Designing a nanobody against a TrmB family transcriptional regulator

The target, a TrmB family transcriptional regulator from Nitrososphaerota: MRPEVRRCLISEVCLTPEQADVYLLVNVEGRMDAAGMAARLGITSEDARRLADSLVNLGGFIEYDQTRYEAMHPRFTAVNMYRRACERRGVPFGRNKDVDNIGVELERPYEDARTNMASRGSR

The starting nanobody, numbered sequentially along its chain: QLQLVESGGGLVQAGGSMRLSCAASGSVSDGWAGWHRQAPGKQRELVAAIMGDYTDYDDSVKGRFTISRDNTKNTVYLQMNSLKVEDTAVYYCARMKETGGGQKYYWGQGTQVTVSS

Backbone model:
């Protein structure tokens, strides 16, 4: 994966390591339910749901349906979450190259996952 | 209940132009808004998005499509120029509404855009 991206999610966007891992997983592999996250990350389904719900609240995910979560495009979700982190810290929101790089690095895997989901979910 | 009303779709010849509109019936945040599309047999993909002064586009539409927002009308637009047959899809508007400690995204029902050769 991309360790620099993970580090920036934690340091700049102020995600916990666990939140960063869930965010990266869903961006790279596509929409997923809590059981799928749990299996991939080696955590409980309860913890996966709690973390995914927290990412919905932060603006990184949406609820796709009753059970599944989907990442919105990372060039916008990383920036949106960073904006809200700036608000919580009381600092001005502005361009941050490290945050912009998160979306740049995740764009290709994100789009590939959407293509793979189309071949699997079209039926 | 928040409703998004999409309009402007239809049939257009390749090379033509079309503007899509997405009006919200209730209060929405001025954060992220965007247009997605879904072609037959394909996954829904992000086409264009806007958040404040920040805009971005899928590579396939850069230079041809422009997203904009009129906050006085609570409406987001997608101007589509130089349309190609591969732009044929159902186009969905997504708008964000901030709640207590979180954000929710709402989707429109979609509007069909068909580009004929």

Every structure here, and every verdict on whether an edit helps or harms binding, is computed rather than measured.

1. Q: Would the binder bind better or worse after M51→L + T55→S in CDR2 together with E98→Q + G102→Y in CDR3?
A: Worse, by prediction. In the starting design, binder M51 rests against target V79 and N80, and binder E98 forms a salt bridge with target R83, while the other two edited residues make little or no contact. The candidate has no reliable bound pose. Losing the charge pair or reshaping the packing may matter, but the edits cannot be judged separately. The starting design remains the current lead.

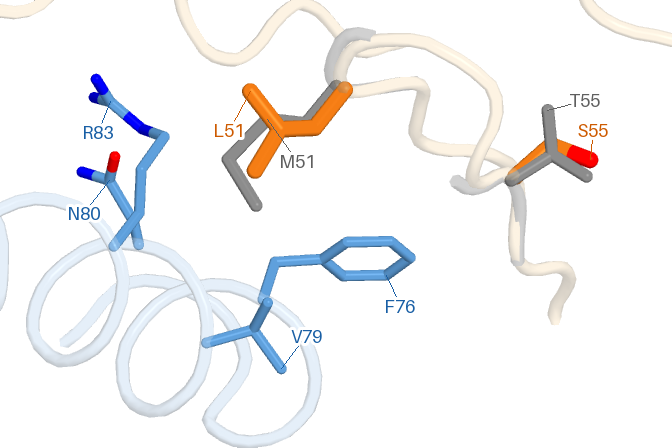
M51→L + T55→S, overlaid on the earlier pose near target V79 and N80, with old side chains gray, new ones orange and target residues blue. In every panel, a dashed line is a polar contact in that particular model; some don't hold up in repeat predictions, and the text doesn't count them.

2. Q: How does W32→Y + A49→I + Y54→F + T55→S compare with the current lead in affinity?
A: It is predicted to fall short. Binder W32 in CDR1 and A49 in CDR2 both lie against target F76, and binder Y54 in CDR2 meets target V79 and R95. The candidate cannot be placed with confidence. Changing two neighbours of the same aromatic ring might spoil the fit, though no single edit can be blamed.

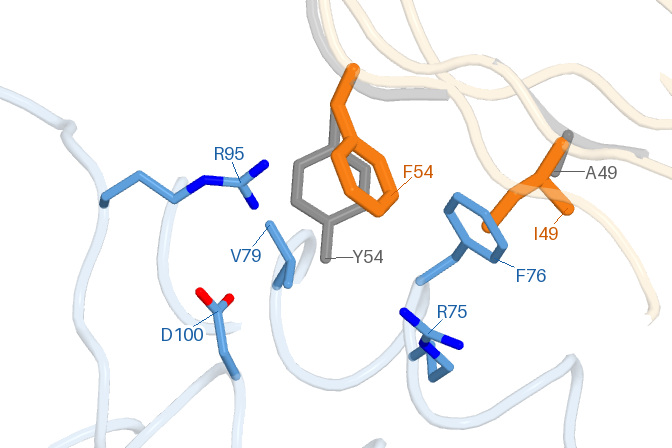
Y54→F + A49→I, overlaid on the earlier pose near target F76, V79 and R95.

3. Q: After Q103→A, how well does this binder bind?
A: Probably less well than before, the prediction says. Binder Q103 in CDR3 hydrogen-bonds to target N80 and leans on target R84. Alanine has neither the amide nor the reach, and no dependable complex emerges. This suggests that the starting design relies on a polar contact with this target helix.

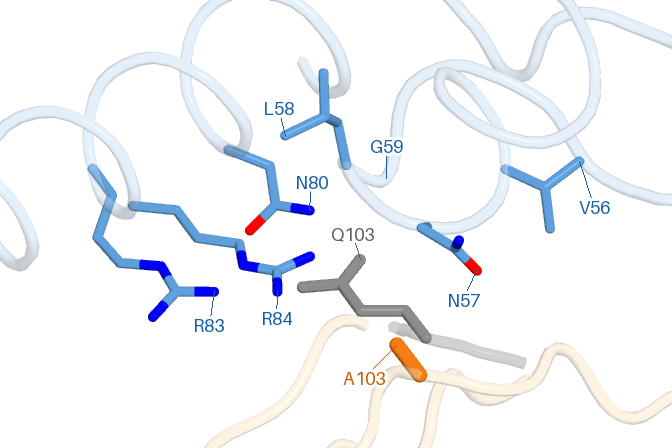
Q103→A, overlaid on the earlier pose near target N57, N80 and R84.

4. Q: Is W32→Y + M51→F + E98→D + Q103→N bad news for binding?
A: Yes, the prediction is for weaker binding. The edits span all three CDRs, altering the side chains that meet target F76 and V79 and shortening those that reach target R83 and N80. Aspartate and asparagine keep the old chemistry but may no longer span the distance. With the candidate's pose uncertain, that is only one possibility.

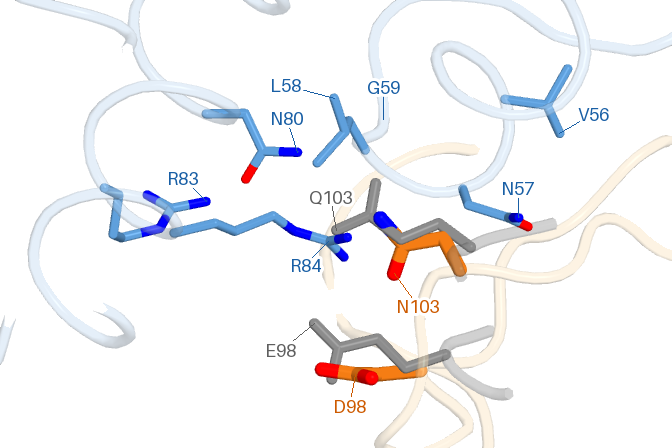
Q103→N + E98→D, shown with target N80, R83 and R84.

5. Q: Would binding be better or worse after Y54→N?
A: Worse, apparently, as modelled. The ring of binder Y54 in CDR2 lies against target V79 and R95, and the candidate finds no convincing pose. A small polar amide probably cannot replace the broad surface that a ring offers to a valine and to the carbon chain of an arginine.

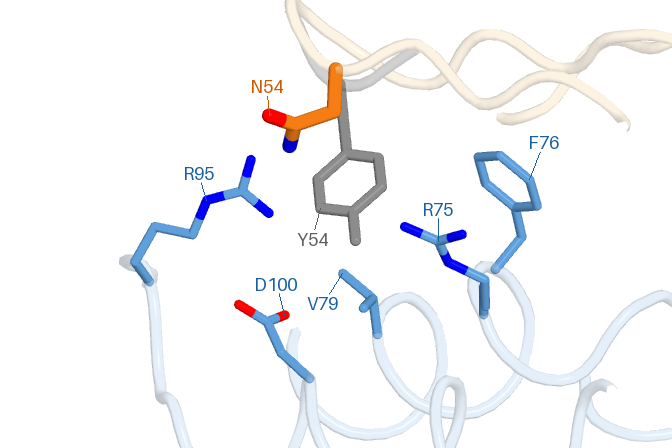
Y54→N, overlaid on the earlier pose near target V79, R95 and D100.

6. Q: How does the affinity of A49→R + D56→T + D58→E + G102→R compare with that of the current lead?
A: Its computed affinity falls short. In CDR2, a long charged side chain replaces the alanine beside target F76, the acid paired with target R75 disappears, and binder position 58 stays negative where it was near target E111. In CDR3, arginine replaces a glycine that only brushes target N57 and R84. Crowding or charge mismatch could be responsible, but there is no trustworthy pose to tell us.

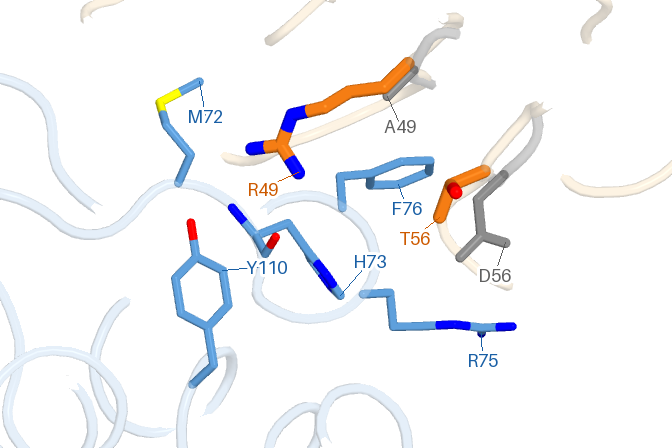
D56→T + A49→R, overlaid on the earlier pose near target H73, R75 and F76.

7. Q: After Y105→F, how well does the nanobody bind?
A: It is expected to bind less well than before. Binder Y105 in CDR3 sits against target I62 and M72. Phenylalanine removes only the hydroxyl, yet the candidate's placement becomes uncertain. The hydroxyl therefore seems to matter, although these packing contacts do not show why.

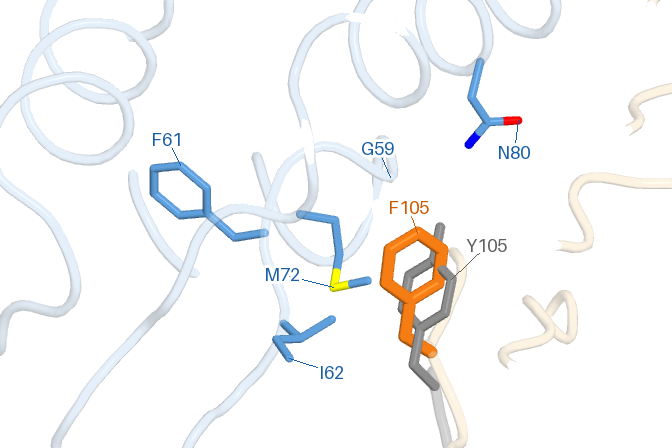
Y105→F, shown with target G59, I62, M72 and N80.

8. Q: Is M51→W bad news for the binder?
A: Yes, it is bad news for predicted binding. Binder M51 in CDR2 fits against target V79 and N80, and with tryptophan no clear pose is found. A flexible methionine can follow the surface of a helix, whereas a rigid double ring may be too bulky here. The starting design is still the current lead.

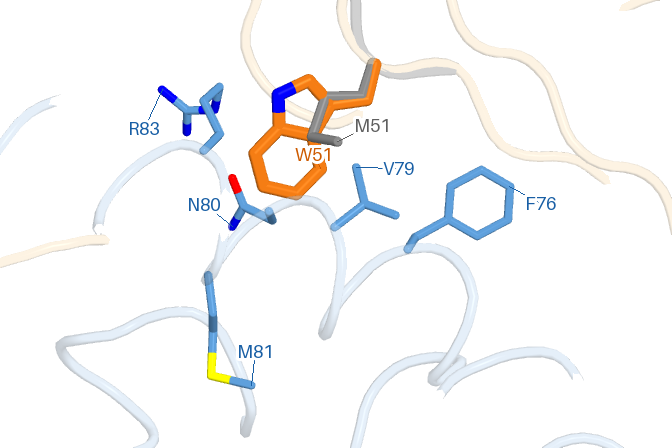
M51→W, overlaid on the earlier pose near target V79, N80 and R83.

9. Q: Would the binder bind better or worse after D58→F?
A: Better, by prediction. Binder D58 in CDR2 holds a negative charge close to target E111, another acid. Phenylalanine only grazes target E107 and E111, so the gain more plausibly comes from relieving repulsion in this pose than from new packing. This candidate becomes the current lead.

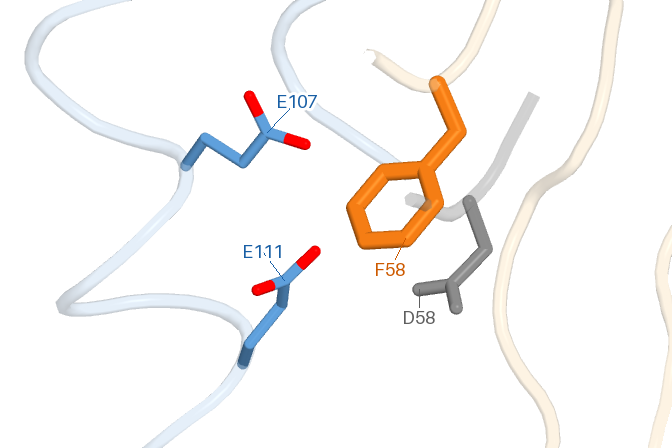
D58→F, shown with target E107 and E111.

10. Q: How does W32→Y + F58→D + M96→E + Q103→A compare with the current lead in affinity?
A: It is predicted to outperform it. In CDR3, binder M96 scarcely reaches target N80, whereas glutamate hydrogen-bonds to it and forms salt bridges with target R83 and R84. Binder position 103 gives up its own bond to target N80 and its packing with target G59 for a backbone-to-backbone hydrogen bond with target N57. Binder Y32 keeps a ring against target F76, and the restored binder D58 lies near the like-charged target E107. Nearby, binder Y105 leaves target I62 for G59 and a hydrogen bond to N80, and binder M51 trades target R83 for F76. The new glutamate may supply the polar anchor that makes alanine tolerable at 103, but this comparison cannot divide the credit. All four edits are carried forward.

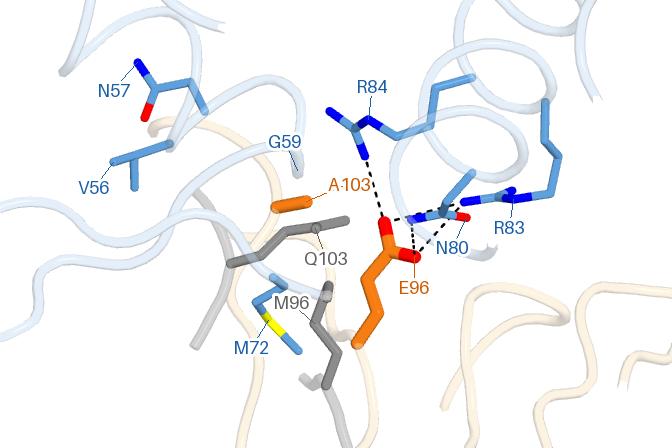
Q103→A + M96→E, shown with target N57, N80, R83 and R84.

11. Q: After D56→N, how well does this binder bind?
A: Probably better than before, according to the computation. Binder D56 in CDR2 forms a salt bridge with target R75, and asparagine holds the same partner through a hydrogen bond. A neutral polar group appears sufficient, though the contacts do not explain why it is preferred. The edit joins the current lead.

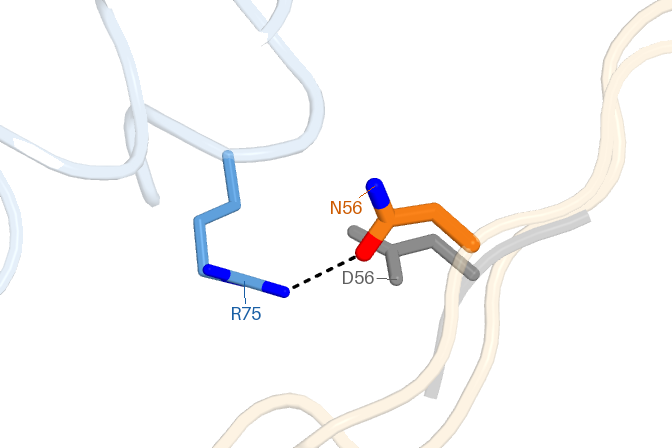
D56→N, shown with target R75.

12. Q: Is T99→V bad news for binding?
A: No, it is very good news, with a large predicted gain. Neither threonine nor valine at this CDR3 position keeps a steady contact with the target. The differences lie elsewhere: binder L46 in the framework gains packing and a backbone hydrogen bond with target R75, binder D58 gains a salt bridge to that arginine, and the positive binder K62 is no longer close to it. Exchanging a hydroxyl for a methyl may adjust the loop and with it the seating of the nanobody, an indirect effect we can only infer. This candidate becomes the current lead.

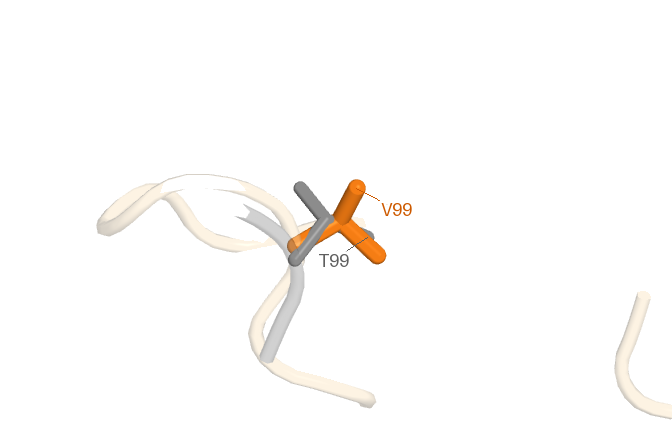
T99→V, with no target residue near enough to be drawn.

13. Q: Would binding be better or worse after Y105→I?
A: Far worse, as modelled. Binder Y105 in CDR3 now nestles against target G59, M72 and F76, and hydrogen-bonds to target N80 and the backbone of G59. Isoleucine retains only the contact with target M72. Although binder A49 gains contact with target F76, binder L46 loses its bond to target R75, and CDR2 loses packing with target F93 and D100. Together with the earlier phenylalanine candidate, this suggests that the site uses both ring and hydroxyl. The tyrosine stays.

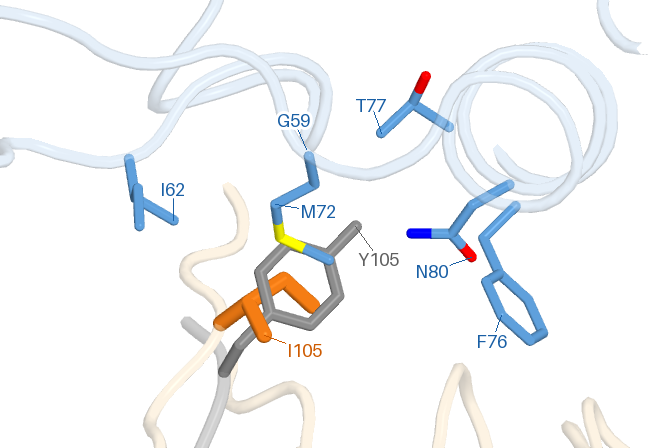
Y105→I, shown with target G59, M72, F76 and N80.

14. Q: How does G31→S + Y54→S + E98→L + G102→I measure up to the current lead in affinity?
A: It is predicted to fall far short. Binder Y54 in CDR2 now lies among target V79, F93, R95 and D100, hydrogen-bonding to the last. The glycines in CDR1 and CDR3 only skim the target, and binder E98 sits near the like-charged target E87. The candidate has no reliable pose. Losing the ring is a likely cause, as with asparagine earlier, but replacing glycines may also strain the loops. None of these edits is kept.

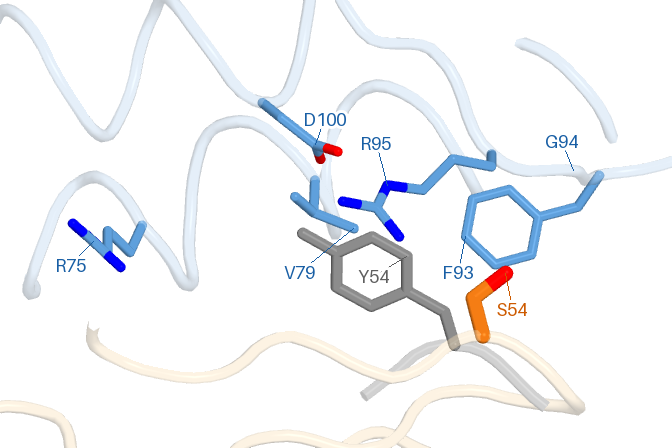
Y54→S, shown with target V79, F93, R95 and D100.

15. Q: After G31→S + Y54→I + Y57→L + E96→S, how well does the nanobody bind?
A: It is expected to bind much less well than before. The pose shifts, and binder I54 meets target F76 instead of the tyrosine's partners. Binder position 57 in CDR2 loses its backbone hydrogen bond to target R75, position 96 loses its hold on target N80, R83 and R84, and position 31 makes no lasting contact. Framework contacts from binder H36 to target F76 and from binder L46 to target R75 also go. New contacts, including a salt bridge from binder E98 to target R83, apparently do not compensate. With so many losses together, no one edit can be singled out, and the current lead stands.

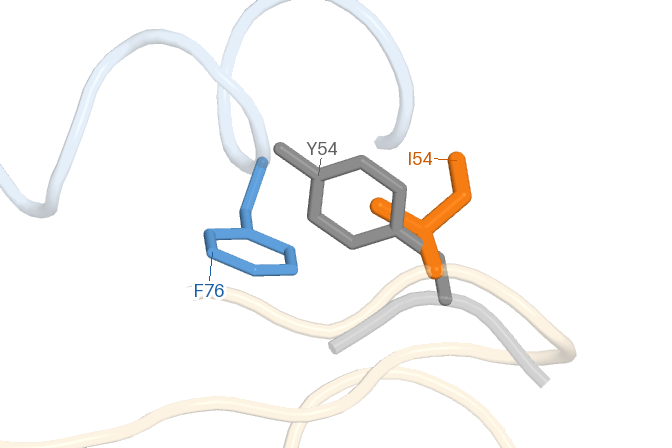
Y54→I beside target F76, with the old binder overlaid on the new pose.

16. Q: Is E96→T bad news for the binder?
A: Yes, very bad news for predicted binding. Binder E96 in CDR3 hydrogen-bonds to target N80 and pairs with target R83 and R84. The shorter, neutral threonine hardly reaches target R84, and the nanobody adopts a different pose. Because this edit comes alone, it supports the inference that the glutamate's charge and length anchor the current lead. The glutamate is retained.

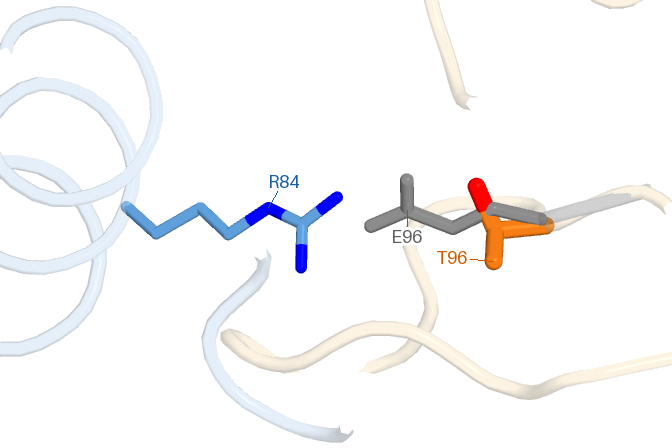
E96→T beside target R84, with the old binder overlaid on the new pose.

The best design overall is candidate 12, which carries W32→Y + D56→N + M96→E + T99→V + Q103→A relative to the start. It is predicted to bind far better than the starting nanobody, and its interface is modelled with confidence.

Its sequence: QLQLVESGGGLVQAGGSMRLSCAASGSVSDGYAGWHRQAPGKQRELVAAIMGDYTNYDDSVKGRFTISRDNTKNTVYLQMNSLKVEDTAVYYCAREKEVGGGAKYYWGQGTQVTVSS

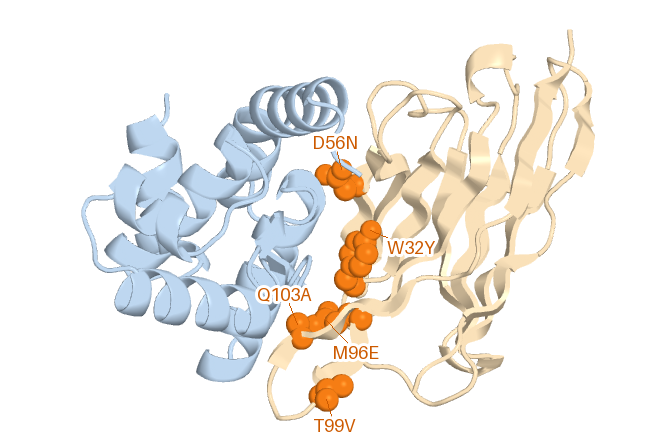
The whole final complex, with the target pale blue, the binder pale orange and the side chains that differ from the start as orange spheres.

What does this target want from a binder? In CDR3, the predictions favor glutamate at 96, facing target N80, R83 and R84, and tyrosine at 105, combining packing against target M72 and F76 with hydrogen bonds to target G59 and N80. They also favor valine at 99, seemingly for an indirect reason. In CDR2, they favor a flexible methionine at 51 and a tyrosine at 54 against the patch formed by target V79, F93, R95 and D100. Target R75 is met by a neutral asparagine at binder 56, backbone hydrogen bonds from binder 46 and 57, and an aspartate at binder 58, whose value probably depends on reaching that arginine despite nearby target acids. Binder Y32, H36 and L46 complete the packing around target F76.

The predictions argue against short neutral residues at binder 96, losing the ring at 54, losing either ring or hydroxyl at 105, and tryptophan at 51. They also disfavor removing the glutamine at 103 from the starting design on its own, perhaps because nothing else there takes over its bond to target N80.